# A minibinder against an Xre/MbcA/ParS-like antitoxin protein

The target is an antitoxin Xre/MbcA/ParS-like toxin-binding domain-containing protein from Pseudomonadota, and the sequence shown may be one domain of it. The site is mostly helical and mixes nonpolar residues with charged ones, including several arginines.

Target sequence: MYSDKSAGQVDRSRIGKMLITLFDHWKLSTIEQLSLLGLSKDNRAALSKYRNGQPLANDRDKLERAGILLGIHKSLRLLFPYNRDMTYAWMSQPNKAFDGQSPVELIDRQGMIGMYMVRAYLDVQRGR

Starting binder, 65 residues: NELLLAITLLEVYEVEMEEGELSKEEFKEAVKELRKKFKKFGAKESEKELNEFEKEYKKKEKEKQ

Modelled complex:
């Protein structure tokens, strides 16, 4: 039940809250959360605002980041269908495919390129 | 951005469904709005994803009862 004026804002609020919930599960530090969202490390307040319902910014960069991160989680759920703990823990475990870096470390260092590398890795693991 | 938003929102609904946090009312509205968007943009792959989402939700509802 949306008005046309607010429909996108409600949707983007839902996305923002889900991302923060996912970051909580992945046990990311504040700096790592800001990095994955492409936000300045001085912008800690933005994370609190997203947790409290501020809509995710309506721009391609933020929407693309959200889609990739949620897609990574979906791939992990498919790879570990009976081990929820592993779907959350995998993001912080060192991985030989990333030269001993965890997926979070890779993304923190490489930004969007890192996100695509993690997604591509998971696509291969799923037979894609 | 409208199509990208819809694709991303479907992924959010999938997580909420798996966590048991998507009500029947929310599910019905989500499917209605997302199908409208995916048909508007001719997003056939996303329509397939939406169909799978519907099947999974109905399966979970049946198992719950």
């Amino acid at each position: 039940m949306y008005s046309d004026k607010s429909a996108g804002q409600v949707d983007r609020s839902r996305i923002g809250k889900m991302l923060i919930t996912l970051f909580d599960h992945w046990k990311l530090s504040t700096i790592e959360q800001l990095s994955l969202l492409g936000l300045s490390k001085d912008n800690r307040a933005a994370l609190s605002k997203y947790r409290n319902g501020q809509p995710l910014a309506n721009d391609r960069d933020k929407l693309e980041r959200a889609g990739i991160l949620l897609g990574i989680h979906k791939s992990l759920r498919l790879l570990f269908p009976y081990n929820r703990d592993m779907t959350y823990a995998w993001m912080s475990q060192p991985n030989k495919a990333f030269d001993g870096q965890s997926p979070v470390e890779l993304i923190d260092r490489q930004g969007m390129i890192g996100m695509y590398m993690v997604r591509a890795y998971l696509d291969v693991q799923r037979g894609r | 951005n409208e199509l990208l938003l819809a694709i991303t929102l479907l992924e959010v609904y999938e997580v909420e469904m798996e966590e048991g946090e998507l009500s029947k009312e929310e599910f019905k509205e989500a499917v209605k709005e997302l199908r409208k968007k995916f048909k508007k943009f001719g997003a056939k792959e996303s329509e397939k994803e939406l169909n799978e989402f519907e099947k999974e939700y109905k399966k979970k509802e049946k198992e719950k009862q």

All structures here are computed, and the binding outcomes derive from them rather than from measurement. Each variant is built on and compared with the baseline, the best design so far. Mutations always refer to the binder.

## 1. L9N/Y13E

Consider L9N/Y13E, which is predicted to worsen binding greatly. In the binder's first helix, L9 rests against target D11 and Y13 against target R14. The variant cannot be placed reliably, so its contacts are unknown. Lost packing is a plausible cause, though neither mutation is isolated. The starting design remains the baseline.

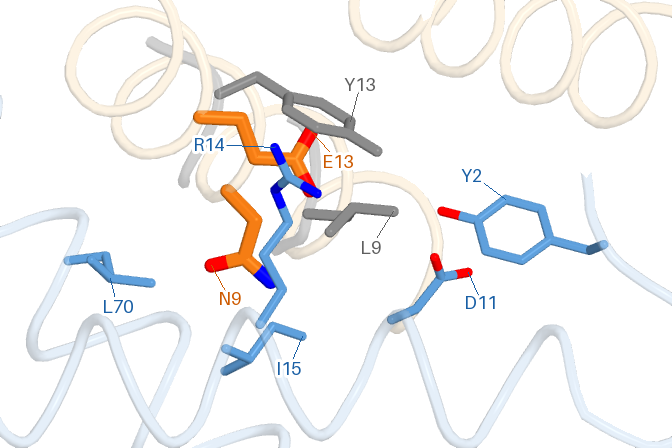
L9N/Y13E laid onto the baseline pose near target D11, R14 and I15, with old side chains gray, new ones orange and target residues blue. Dashes in these pictures mark polar contacts in a single prediction; the text follows the consensus of the predictions, so the two can differ.

## 2. Y13W

Y13W renders the binder less potent in predicted binding. Tryptophan lies against target R14 as tyrosine does, and binder L9 gains contact with target I15, so the contacts do not explain the decline. Y13 stays.

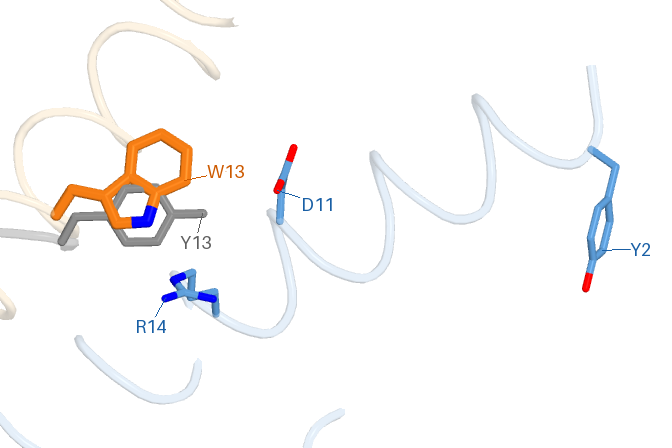
Y13W beside target Y2, D11 and R14.

## 3. E14M/E18Q

The mutant E14M/E18Q has a computed classification of affinity-reducing. Binder E14 and E18 form salt bridges with target K74 and R77, respectively. M14 only grazes those residues, while Q18 meets R77 without a complementary charge. A new bridge from binder E11 to target K74 apparently fails to compensate, and the pair is dropped.

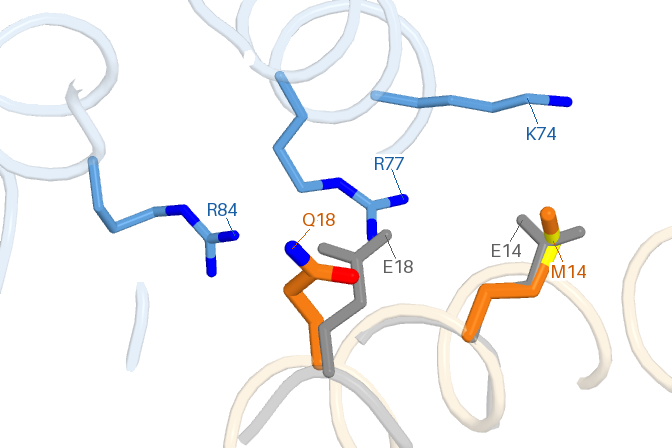
E14M/E18Q with target K74, R77 and R84.

## 4. E26P

In this binder, E26P reduces predicted binding. E26 reaches from the second helix to form a salt bridge with target R14, whereas proline makes no lasting target contact. The lost charge, proline's strain on a helix, or both may be responsible. E26 is kept.

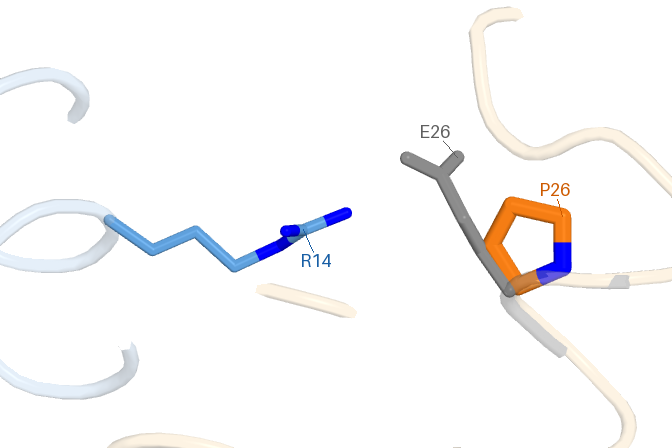
E26P and target R14.

## 5. L5K

Consider L5K, which is expected to weaken binding. Binder L5 sits against target D11 and R12. Lysine retains these contacts, reaches target L63 and forms a salt bridge with D11, but also brings positive charge close to R12. That repulsion may outweigh the gains, and the baseline stands.

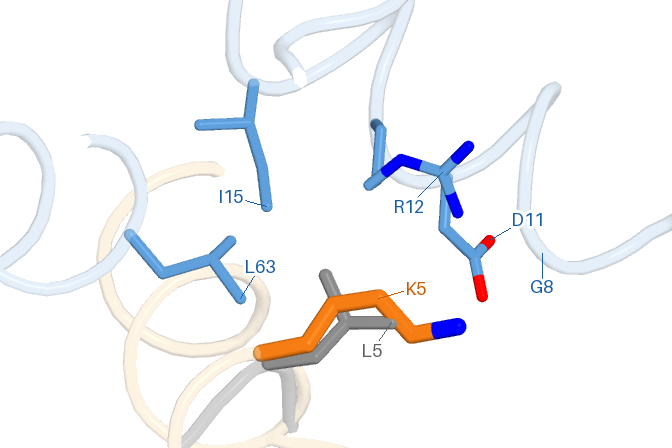
L5K among target D11, R12, I15 and L63.

## 6. E11Q

E11Q makes the binder more potent in modelled binding. Binder E11 leans on target L70. Glutamine keeps that contact, settles against target G67 and hydrogen-bonds to its backbone. An amide can donate a hydrogen bond where a carboxylate cannot, which probably suits this uncharged patch. Binder V15 also gains contact with target H73. E11Q enters the baseline.

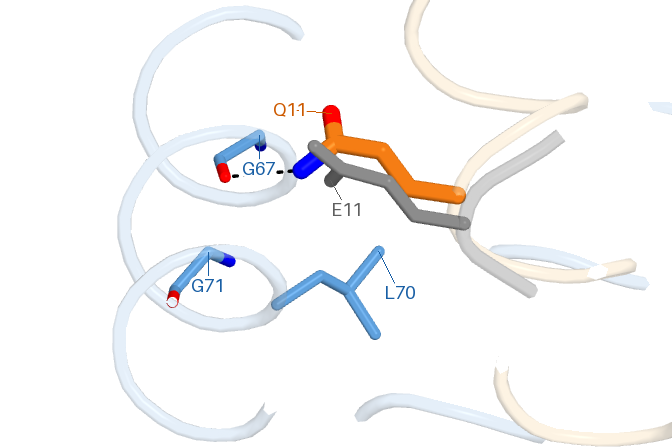
E11Q beside target G67, L70 and G71.

## 7. L9F

The mutant L9F is predicted to be strongly affinity-reducing. Phenylalanine keeps leucine's contact with target D11 and adds target I15. However, binder T8 separates from target A66, and binder V12 and Y13 from target R14. The bulky ring may lever the first helix out of position. L9 stays.

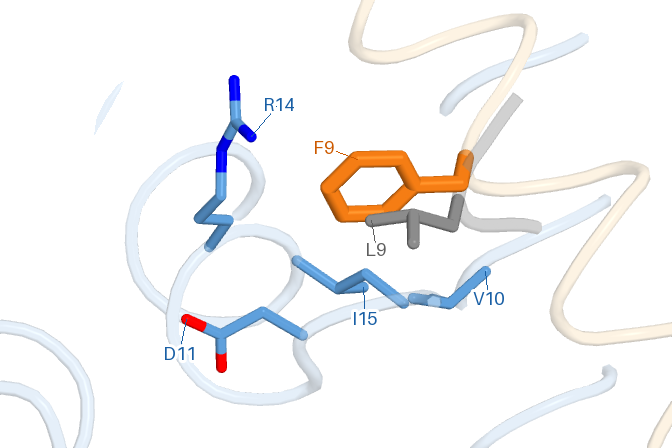
L9F with target V10, D11, R14 and I15.

## 8. E16M

In this binder, E16M sharply reduces computed binding. Binder E16 forms a salt bridge with target R14 and touches target M18, whereas methionine only brushes them. Binder V12 and Y13 also lose their packing against R14, suggesting that the bridge holds the arginine in place for its neighbors. E16 is retained.

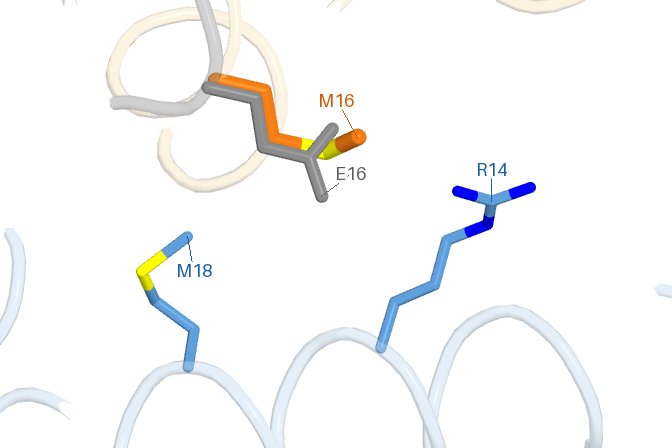
E16M near target R14 and M18.

## 9. V15T/E16A

Consider V15T/E16A, which is predicted to make binding much worse. Binder V15 contacts target M18 and H73, but threonine keeps only M18. Alanine removes the bridge from position 16 to target R14, and binder V12 and E26 also lose hold of that arginine. This resembles E16M, although V15T may contribute. Neither mutation is kept.

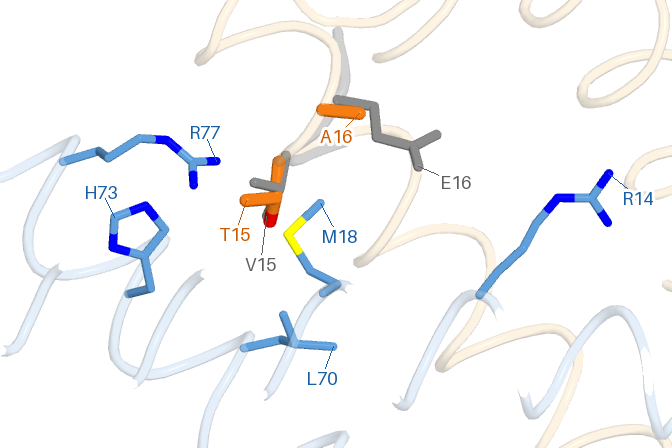
V15T/E16A with target R14, M18 and H73.

## 10. Y13I

Y13I is expected to render the binder far less potent. Isoleucine scarcely reaches target R14, and the bridge from binder E26 to R14 disappears. Tyrosine's flat ring probably supports the arginine better than a short, branched chain, though Y13W suggests that aromatic character alone is insufficient. The baseline is unchanged.

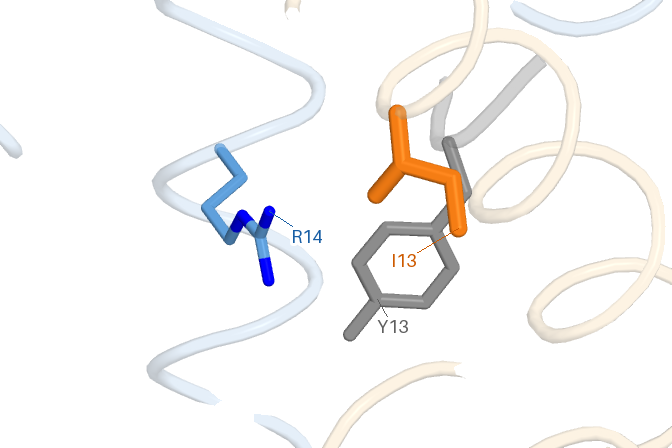
Y13I beside target R14.

## 11. E18D

The mutant E18D is classed as roughly affinity-neutral in the predictions. In the current baseline, binder E18 lies against target R77. Aspartate preserves this contact and forms a salt bridge, while binder L4 picks up target E64. Either acid seems to suit the position, and the added contacts bring no clear benefit. E18 stays.

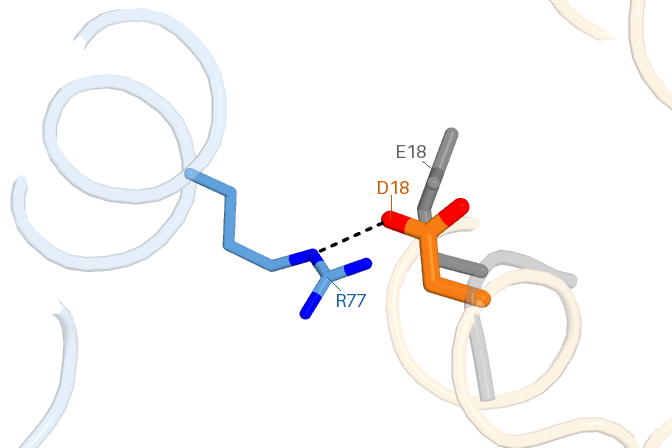
E18D beside target R77.

## 12. L9I/E16I

In this binder, L9I/E16I greatly reduces modelled binding. I9 adds target R14 and I15 to the existing D11 contact. I16 touches target M18 but cannot form a salt bridge with R14, and binder V12 loses R14 too. Given E16M, the missing acid is a likely cause, but the mutations are not separated. Both are dropped.

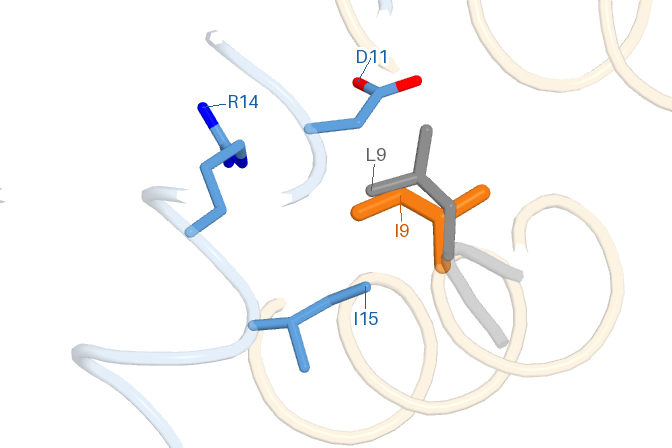
L9I with target D11, R14 and I15.

## 13. L5I/V15E

Consider L5I/V15E, which is predicted to improve binding. I5 keeps leucine's contacts with target R12 and L63 but gives up D11. E15 keeps valine's contacts with target M18 and H73, adding a hydrogen bond to H73 and a salt bridge with target R77. Elsewhere, binder L9 gains target R14 and binder E16 loses target M18. The new polar interactions could explain the gain, but neither mutation is tested alone. Both join E11Q in the baseline.

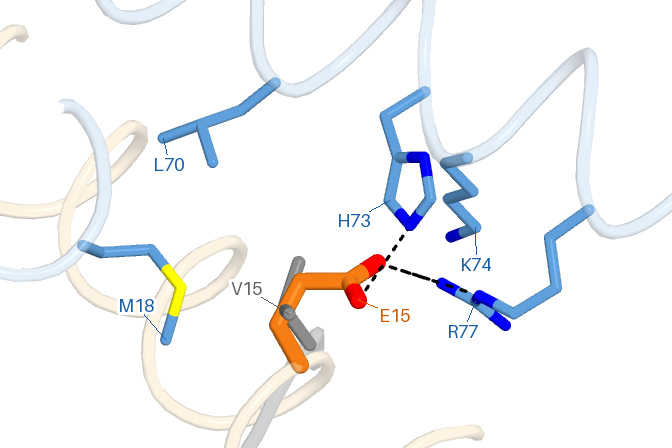
V15E among target M18, H73 and R77.

## 14. L9I/E16P

L9I/E16P leaves the binder far less potent in predicted binding. In the baseline, L9 meets target D11 and R14, and binder E16 pairs with R14. The variant has no dependable bound arrangement. Proline removes the acid and may distort the first helix, while the share due to L9I is unknown. The baseline stands.

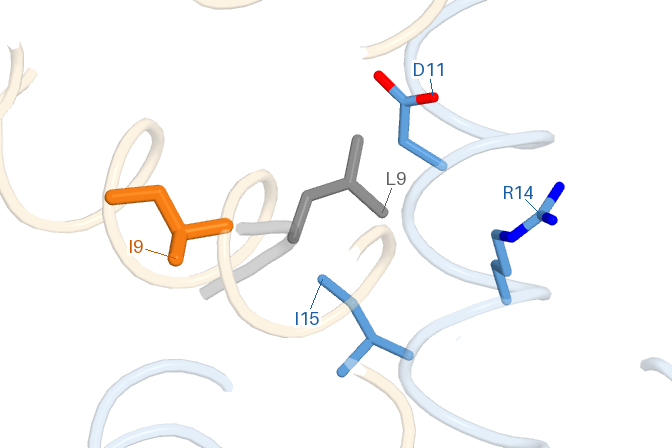
L9I laid onto the baseline pose near target D11, R14 and I15.

## 15. E16P/E26T

The mutant E16P/E26T is computed to be strongly affinity-reducing. Both glutamates form salt bridges with target R14, and neither replacement holds a target contact. Binder Y13 trades packing for a hydrogen bond to R14, binder Q11 loses its bond to target G67, and binder M17 now meets target M18 and T21. The helix appears to shift, perhaps through lost charge and backbone strain together. Neither mutation is carried forward.

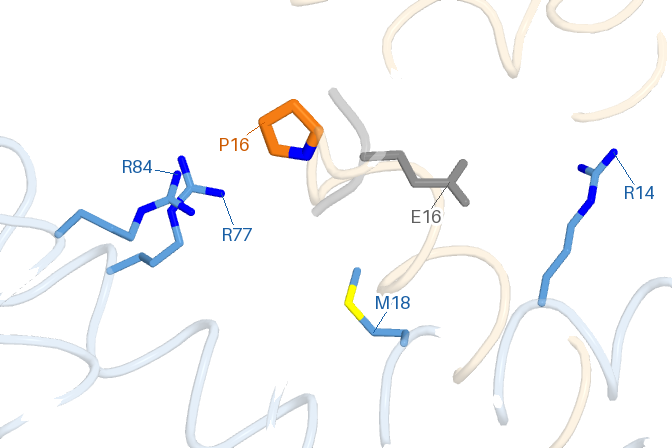
E16P with target R14, M18, R77 and R84.

## 16. T8V

In this binder, T8V boosts predicted binding. Threonine and valine both nestle against target I15 and A66. Exchanging a hydroxyl for a methyl preserves the shape and probably suits this nonpolar surface better. Binder L4 also gains contact with target R60, and binder Q11 regains packing against target G67. T8V is kept.

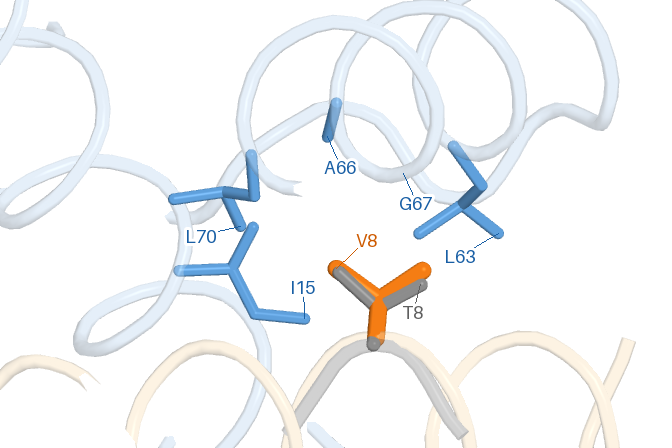
T8V among target I15, L63, A66, G67 and L70.

## The resulting design

The best design is L5I/T8V/E11Q/V15E. It is predicted to bind far better than the start, with a confidently modelled interface.

Final sequence: NELLIAIVLLQVYEEEMEEGELSKEEFKEAVKELRKKFKKFGAKESEKELNEFEKEYKKKEKEKQ

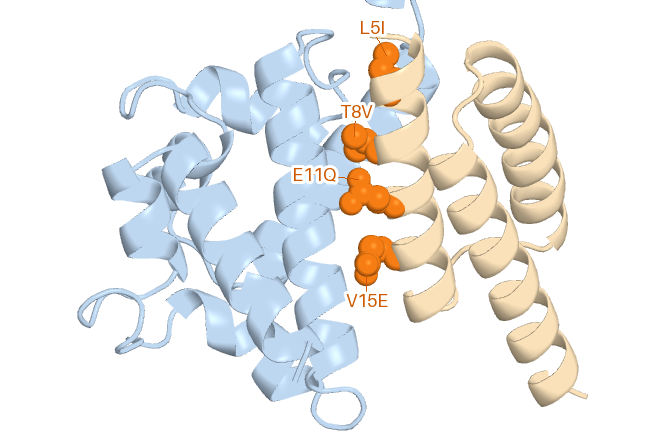
The whole final complex, with the target pale blue, the binder pale orange and side chains that differ from the start as orange spheres.

## What this target wants from a binder

The predictions favor a first helix with an uncharged stretch followed by an acidic one. Binder L4, I5, V8, L9 and V12 supply aliphatic side chains to the surface around target I15, M18, L63 and A66. Valine is preferred to threonine at binder position 8, and glutamine to glutamate at position 11, where it bonds to the backbone of target G67.

Target R14 appears central, favoring tyrosine at binder position 13 and glutamates at 16 and 26. Binder acids at 14, 15, 18 and 19 complement target H73, K74, R77 and R84. Either acid serves at 18, while support for E15 comes only jointly with I5, and position 19 is never varied.

The predictions disfavor removing the acid at binder position 16, neutralizing 14 and 18 together, or replacing Y13 with tryptophan or isoleucine. They also argue against lysine at 5, a bulky ring at 9, and proline at helical positions 16 and 26.